A binding site built largely from β-strands poses a problem of fit: its nonpolar side chains must be shielded from water without crowding, while the polar groups among them need either partners or access to solvent. Here the site belonged to a diguanylate cyclase from a Neorhizobium species, and the binder was a miniprotein of 66 residues. All the structures and outcomes that follow were predicted by computation, and none was measured.

Target sequence: MSGYPFMSATGQGDLTVLAVPGSTYILSMANIWDPLMGTEVDEPGIWIWSIDEDLVYGDTTLARLFGLDPTEAIIGLPSADYLIRIHADDRERVAREVTDAVVTGSSYFAAYRVRDYLGMTRRVIALGRCFRNRAGHPVQCAGITYPVDLMI

Starting binder: MRRRRRRRIGVINRRGDGGEEEVLWAYEFYFKGEWIYIVLVKKGNNLFFFTSDDEEEAEEFLEQFE

Co-folded model of the target and the binder:
Amino acid sequence: MSGYPFMSATGQGDLTVLAVPGSTYILSMANIWDPLMGTEVDEPGIWIWSIDEDLVYGDTTLARLFGLDPTEAIIGLPSADYLIRIHADDRERVAREVTDAVVTGSSYFAAYRVRDYLGMTRRVIALGRCFRNRAGHPVQCAGITYPVDLMI
Amino acid sequence: MRRRRRRRIGVINRRGDGGEEEVLWAYEFYFKGEWIYIVLVKKGNNLFFFTSDDEEEAEEFLEQFE
């Protein structure tokens, strides 16, 4: 881990989380394989936030975690549509955490409650990184949201 | 990625090293003219997250879980 910033996880059920944005990996597939096979573990929701458009592009898993329409999420929804799905007591803090990550260019880490597509309150961790253009301005953030608590 | 998203579901790999399960997700997306790579590894109760636009850095990260 030489030179990369890391964030230690909170103690949510002994979960340890590391966040290291700033590196890449290529996995190319001729076909997208949908793992409709057994779901022994929860899957992460994947998102990319275009800051200048204020559109969050999310996959089906992300949309379901936030109780949003997957067909709309994949083509982009305003960030406010996600924020309103966050538990009211967590919203102001999460909004500040996102703003801080964008302004400072640091890794994004947030833990909060959301209302999912079944009406259940889920505890999730969001991990991401904001990418900047050559002028140093943030242009987009990418990351994941992962459920970390099966009981709320 | 606005109108096109590439996604790869990595091989789910269970290992009994010390009794921990390991699941890996790795994705690449083409978004606004750039490739973005996202990796998440769950090993026991630990999550390891990585994202970048540099293929070699992502490969180095994944080697930690081979």
């Amino acid at each position: 881990m030489s030179g990369y910033p890391f964030m230690s996880a909170t103690g949510q059920g002994d979960l340890t989380v590391l966040a290291v944005p700033g590196s890449t990996y290529i996995l190319s597939m001729a076909n997208i394989w949908d793992p409709l096979m057994g779901t022994e573990v929860d899957e992460p929701g994947i998102w990319i936030w275009s800051i200048d458009e204020d559109l969050v592009y999310g996959d089906t898993t992300l949309a379901r975690l936030f109780g949003l329409d997957p067909t709309e999420a994949i083509i982009g929804l305003p960030s406010a549509d996600y924020l309103i799905r966050i538990h009211a007591d967590d919203r102001e803090r999460v909004a500040r955490e996102v703003t801080d990550a964008v302004v400072t260019g640091s890794s994004y880490f947030a833990a909060y409650r959301v209302r999912d597509y079944l009406g259940m309150t889920r505890r999730v961790i969001a991990l991401g990184r904001c990418f900047r253009n050559r002028a140093g301005h943030p242009v987009q953030c990418a990351g994941i949201t992962y459920p970390v608590d099966l009981m709320i | 990625m606005r109108r096109r998203r590439r996604r790869r579901i990595g091989v789910i790999n269970r290992r009994g090293d010390g009794g921990e399960e390991e699941v890996l997700w790795a994705y690449e997306f083409y978004f606004k003219g750039e490739w973005i790579y996202i990796v998440l590894v769950k090993k026991g109760n630990n999550l390891f997250f990585f994202t970048s636009d540099d293929e070699e850095e992502a490969e180095e990260f994944l080697e930690q879980f081979e």

At the outset, binder W25, Y27, F29 and F31 lay across a stretch of the target that included P44, I46, I48 and Y57. Binder I36, I38, L40 and F49 covered a patch spanning target L127, F131, I144 and Y146. Below, residues belong to the binder unless assigned to the target. Each round started from the best design so far, and its changes were kept only if it ranked better.

The first round made E57S, in the binder's helix, where the glutamate had no stable contact with the target. Predicted binding was essentially unchanged. The pose shifted, but serine found no partner either, which suggested that the charge contributed little in this design.

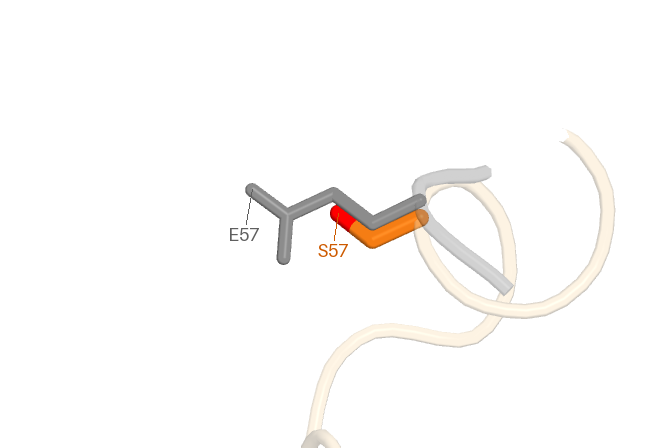
E57S with the old binder laid onto the new pose and no target residue near enough to draw; close-ups show old side chains in gray, new ones in orange and target residues in blue. Here and below, any dashes link polar atoms that lie close in one sampled model; the description keeps to bonds found in a majority of the models.

Round two made F29M on the second strand, where phenylalanine rested against target I46 and I48. The variant ranked better, and M29 was carried forward. Methionine touched the same isoleucines, and its flexible chain may have fitted their branched surface more easily than a rigid ring. Elsewhere, I36 reached target A142, N45 met target W33 and N46 hydrogen-bonded to target S28, while L40 lost target Y146.

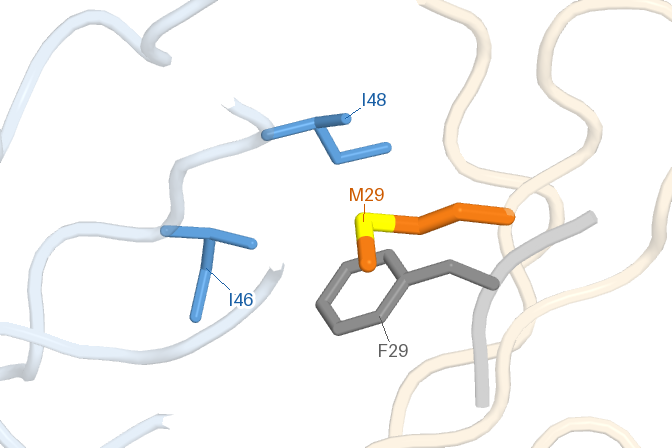
F29M beside target I46 and I48.

F61M, in round three, replaced a helix residue that only grazed target T24. The result was far inferior by the score, and the complex could not be modelled with confidence. So slight a contact did not explain this; the ring may have supported the binder's own fold.

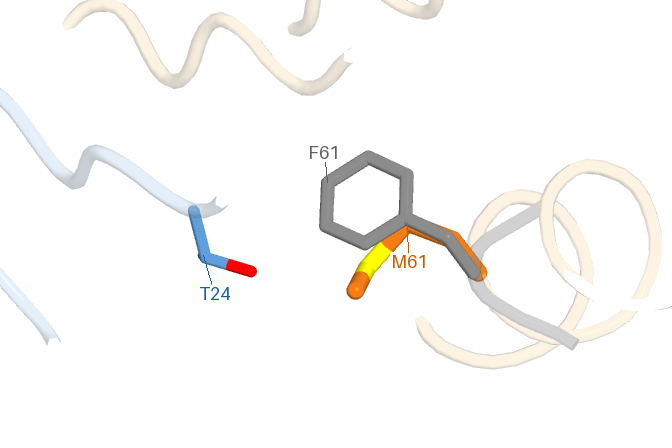
F61M near target T24, with the variant laid onto the earlier pose.

Round four tried F50L on the fourth strand, where the ring lay against target S23 and T24. The ranking hardly moved. In a shifted pose, leucine only brushed those residues, while T51 gained contacts with target F131 and A142. An aromatic side chain therefore seemed dispensable here.

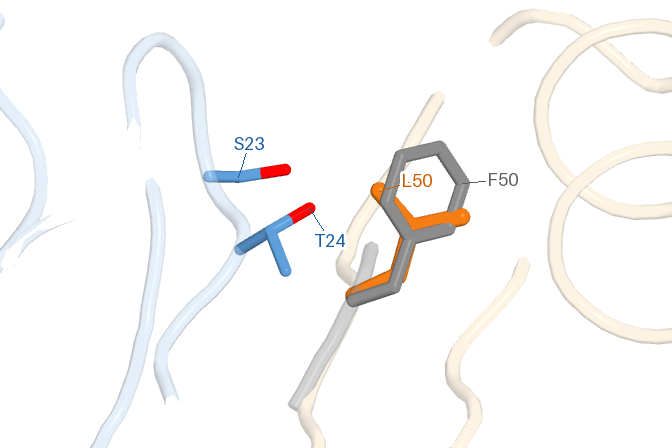
F50L beside target S23 and T24.

In round five, E34D shortened a third-strand side chain that skimmed target Q140. Predicted binding stayed about level. Aspartate hydrogen-bonded to that glutamine, but the pose moved, K32 lost its hydrogen bond to target S50 and I36 left target F131. The gain and losses may have cancelled.

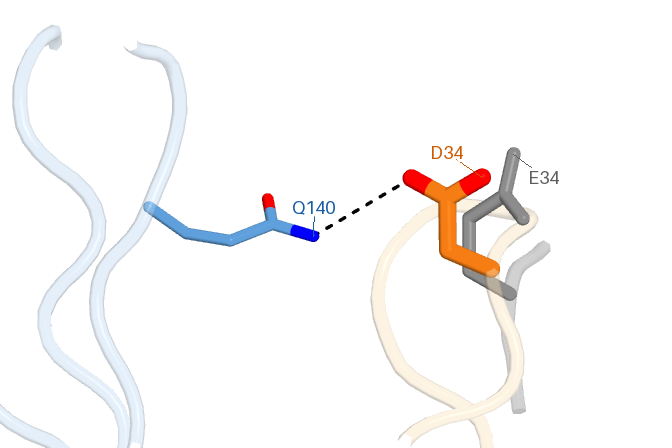
E34D beside target Q140.

Round six combined F49L/S52E/F61Q. F49 had paired its backbone with target Y25 and packed against target Y25, L127, G128, G143 and I144; S52 lightly touched target R129 and F131, and F61 target T24. This design ranked far worse. It yielded no reliable pose, and blame could not be divided, although replacing F61 alone had already been costly.

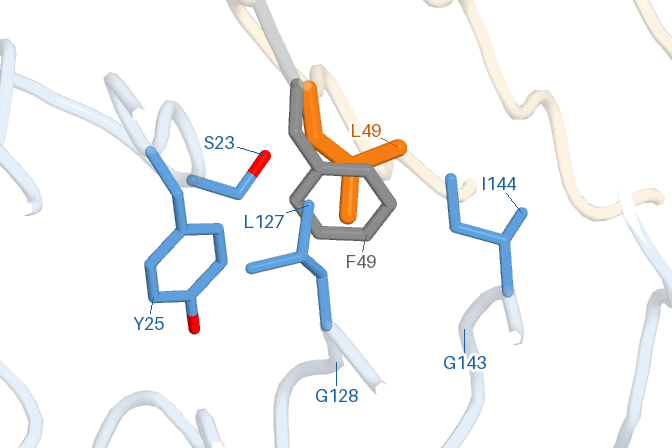
F49L among target Y25, L127, G128, G143 and I144.

Round seven changed only that serine near target R129 and F131, as S52R. Predicted binding was sharply reduced, again without a trustworthy pose. Arginine could have been repelled by target R129, but charge would not account for trouble with glutamate in the previous round. Limited room was a possibility that fitted both.

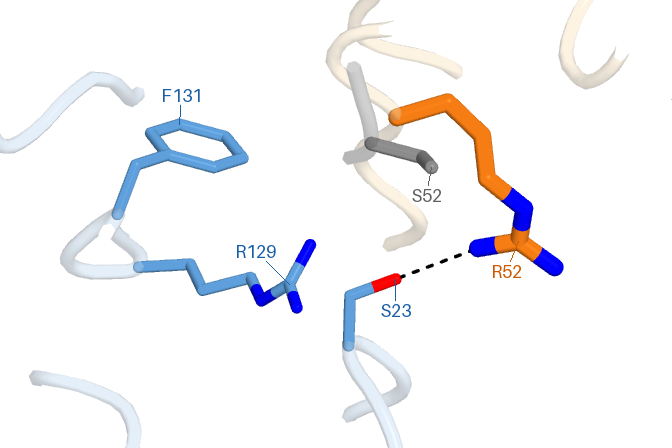
S52R near target S23, R129 and F131.

R3Y/K42R/F50L followed in round eight. R3, on the first strand, had scarcely reached target D59; K42, on the third, lay against target W33; and F50 covered target S23 and T24. The combination was superior by the score and became the best design so far. Y3 packed against target I46 and D59, R42 kept target W33 and added a hydrogen bond to target Y146, and L50 held target T24. R5 also formed a salt bridge with target E43, and I38 and L40 gained target I144 and Y146 respectively, though N45 left target W33. Since F50L alone had been neutral, the tyrosine's broad face or the arginine's extra hydrogen bond plausibly helped, but neither was tested separately.

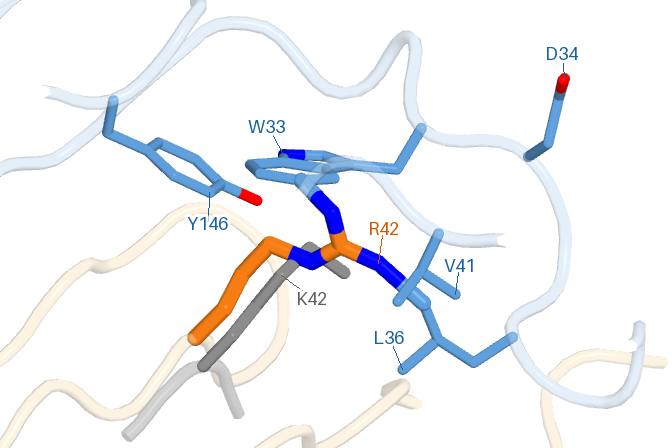
K42R among target W33, V41 and Y146.

Round nine made I36S, at a third-strand position in contact with target F131 and A142. Predicted binding fell steeply. Serine barely reached either residue, the pose shifted and Y3 lost target D59. A small polar group was probably a poor cover for this nonpolar patch.

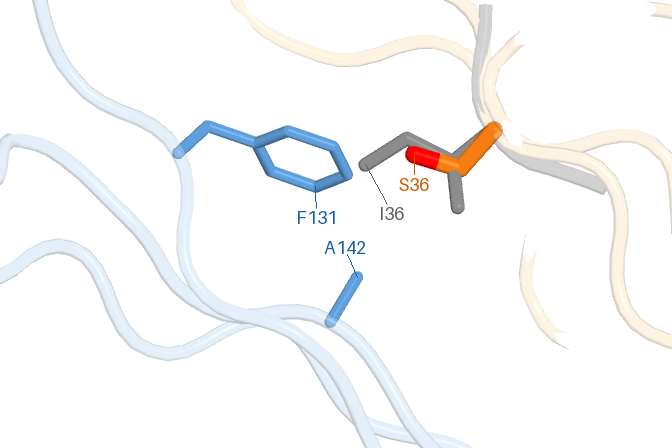
I36S beside target F131 and A142, with the old binder laid onto the new pose.

Farther along that strand, round ten made L40S where leucine sat against target P44 and Y146. The variant ranked much worse. Serine hydrogen-bonded to target Y146, but R42 lost its own bond to that residue, and in the altered pose Y27 left target P44 and I38 left target I144. A hydrogen bond apparently could not replace the leucine's nonpolar bulk.

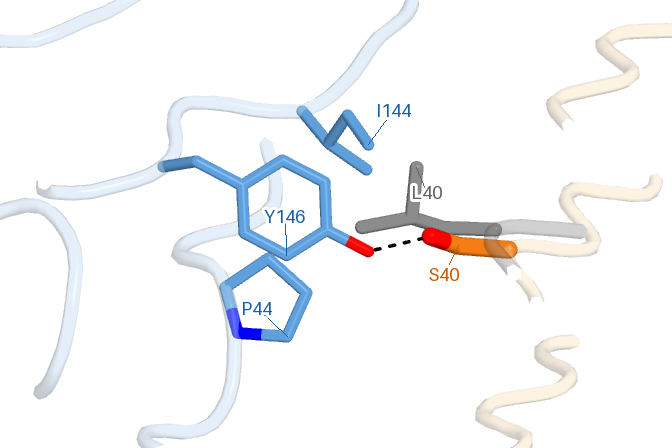
L40S beside target P44, I144 and Y146.

Round eleven paired E34M/N45P. E34 had been just within reach of target Q140, and N45, in a loop, shared a backbone hydrogen bond with target M29. By the score, the pair was neither superior nor inferior. Proline preserved that bond and touched target A30, methionine met target F131, and I38 moved from target I144 to A142. Y3 lost both its partners, perhaps offsetting the added contacts.

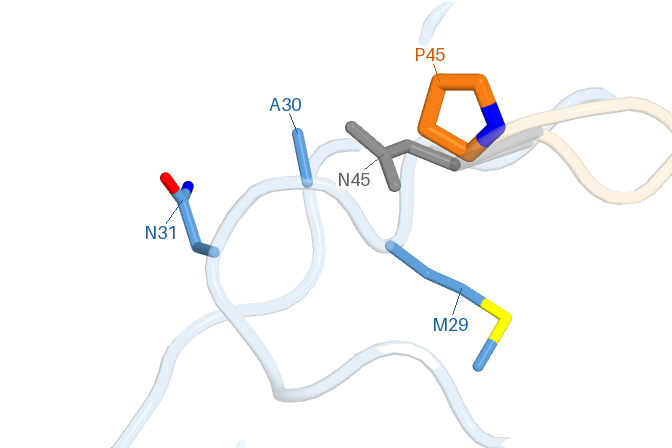
N45P beside target M29, A30 and N31.

In round twelve, R5L/L40F replaced an arginine salt-bridged to target E43 and the leucine against target P44 and Y146. Predicted binding was about the same. L5 had no lasting contact, whereas F40 retained both partners and added target I144; W25 lost target Y146. Position 40 seemed to accept a larger hydrophobic group.

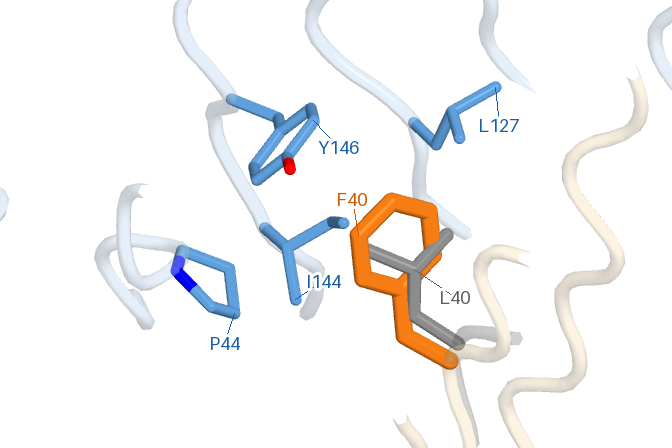
L40F among target P44, L127, I144 and Y146.

Round thirteen introduced I9K/T51A. I9, on the first strand, had no persistent target contact. T51, on the fourth, made a backbone hydrogen bond to target R129 and packed against target R129, F131 and A142. The design ranked better, and both changes were kept. K9 remained without a partner, and A51 retained only the bond and packing with target R129, while I38 moved from target G143 and I144 to A142. Alanine may have let the strands settle closer, or lysine may have suited an exposed position; the round could not separate these effects.

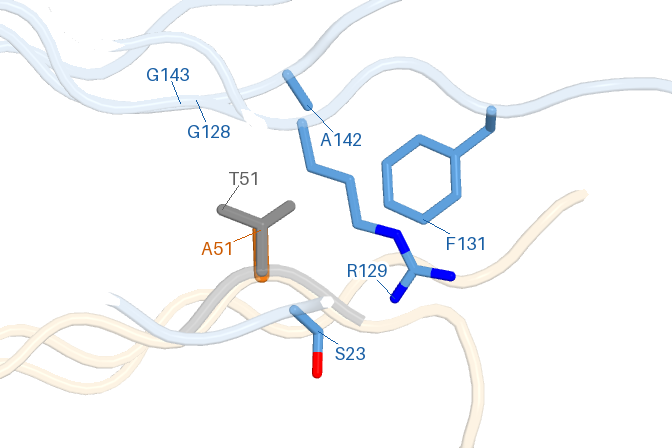
T51A near target R129, F131 and A142.

Round fourteen tested R7Y/E21K/L40F. R7 had formed a salt bridge with target E43, E21 grazed target V41, and L40 now contacted target P44, I144 and Y146. No clear difference in rank emerged. Y7 had no stable partner, K21 brushed target G38, and F40 added target L127. F49 gained target G143, but L47 lost its packing with target Y146 and A51 with target R129. The ring at 40 again appeared tolerable, without evident advantage.

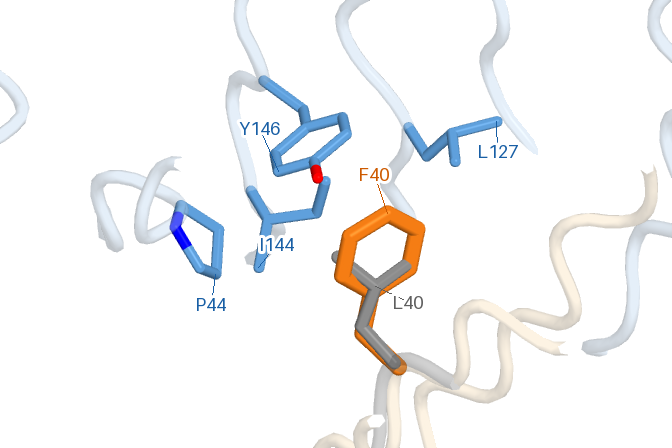
L40F against target P44, L127, I144 and Y146.

F49L/A51L/S52I, in round fifteen, altered the fourth strand. F49 had contacted target Y25, L127, G128 and I144, A51 held target R129, and S52 lay at the edge of target R129 and F131. Predicted binding was greatly reduced. In a shifted pose, L49 kept only target L127 and I144, L51 packed against target G128 and R129, and I52 grazed target S23 and T24. The backbone hydrogen bonds at 49 and 51 were both gone, suggesting that the new shapes displaced the strand.

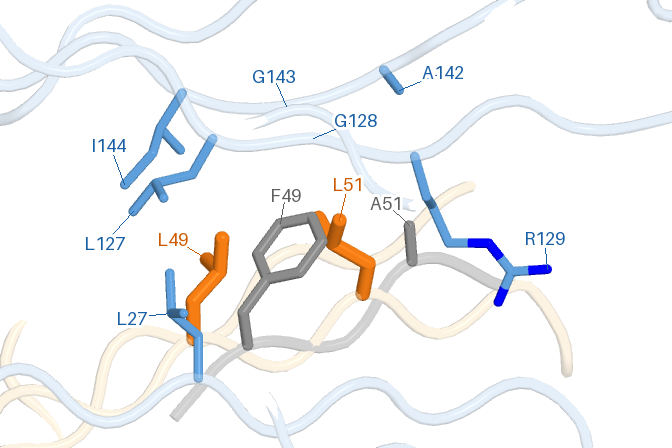
F49L/A51L among target L127, G128, R129 and I144.

Round sixteen made L40M/F49V/S52Y, replacing the leucine on target P44, I144 and Y146, the ring over target Y25, L127, G128 and I144, and the serine beside target R129 and F131. It proved markedly inferior by the score. M40 kept the leucine's partners, V49 kept its backbone bond but lost target G128, and Y52 only skimmed target F131. W25 and L47 both left target Y146. A flat ring may best cover the surface that glycine leaves open, but every replacement of F49 came with a larger residue at 52, which could itself explain the losses.

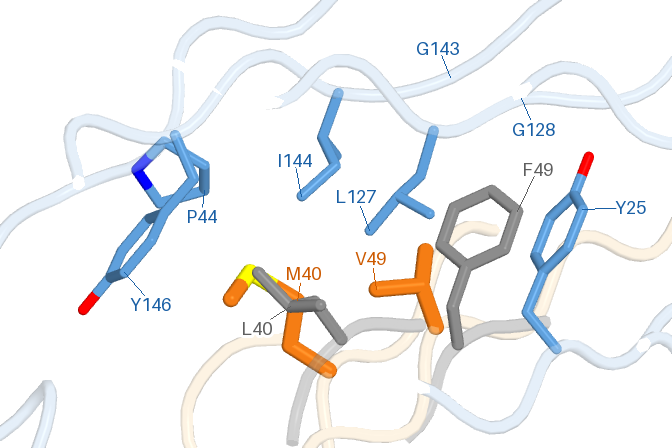
L40M/F49V among target Y25, P44, L127, G128, I144 and Y146.

Round seventeen brought I38R/N45L/E57Y. I38 had rested on target A142, N45 was backbone-bonded to target M29, and E57 by now hydrogen-bonded to target S23. The variant ranked far worse, with no dependable pose. Burying a charge at 38 was the likeliest cause, since positions 45 and 57 had tolerated other replacements, but this was not isolated.

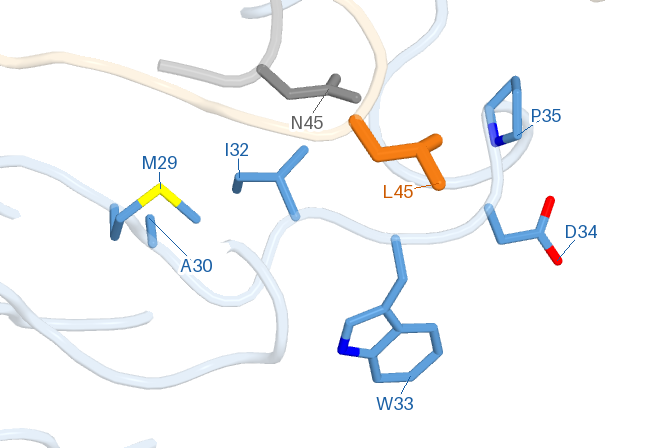
N45L near target M29, A30 and W33.

In round eighteen, E21Y/D53S changed a second-strand residue barely in contact with target V41 and a loop residue against target F131. Predicted binding dropped substantially. Y21 had no steady contact and S53 still met target F131. V23, L40 and L47 lost target V41, P44 and Y146 respectively, while M29 and I38 gained contacts. These scattered differences did not clearly explain so large a loss.

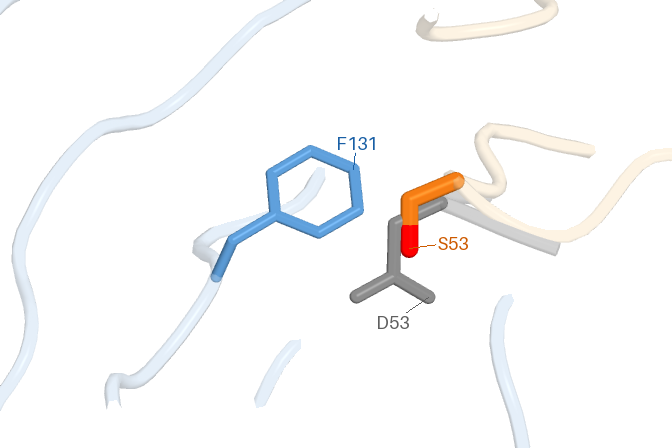
D53S beside target F131.

The best design overall came from round thirteen and carried R3Y/I9K/F29M/K42R/F50L/T51A. It ranked far better than the starting binder, and its interface was predicted with confidence.

Final binder: MRYRRRRRKGVINRRGDGGEEEVLWAYEMYFKGEWIYIVLVRKGNNLFFLASDDEEEAEEFLEQFE

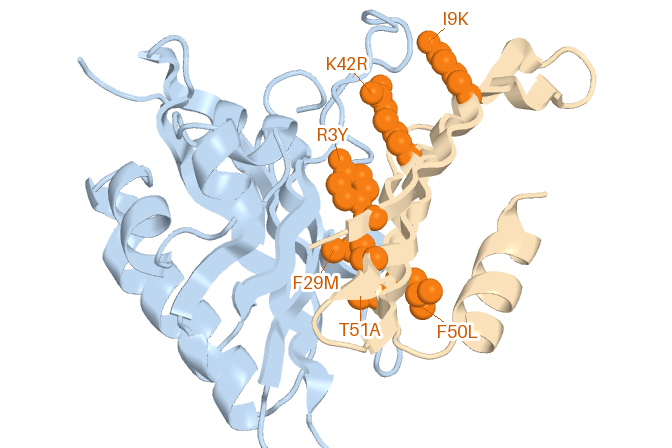
The final complex, with the target in pale blue, the binder in pale orange and side chains that differ from the start as orange spheres.

For this target, the predictions favored nonpolar cover around a backbone-paired strand. Binder positions 47 and 49 paired with target L27 and Y25, and 51 bonded to target R129. The clearest side-chain preferences were isoleucine over serine at 36, against target F131 and A142; leucine or phenylalanine at 40, against target P44, I144 and Y146; and methionine at 29, beside target I48. The aromatic residues at 25, 27 and 31 covered much of the site but were never varied. Evidence from combined changes supported I38, F49, a small residue at 51, Y3 and R42, while positions 5, 7 and 34 appeared more forgiving. The predictions argued against serine at 36 or 40, enlarging S52 and replacing F61, and, less certainly, against a charge at 38 or changing E21 and D53 together.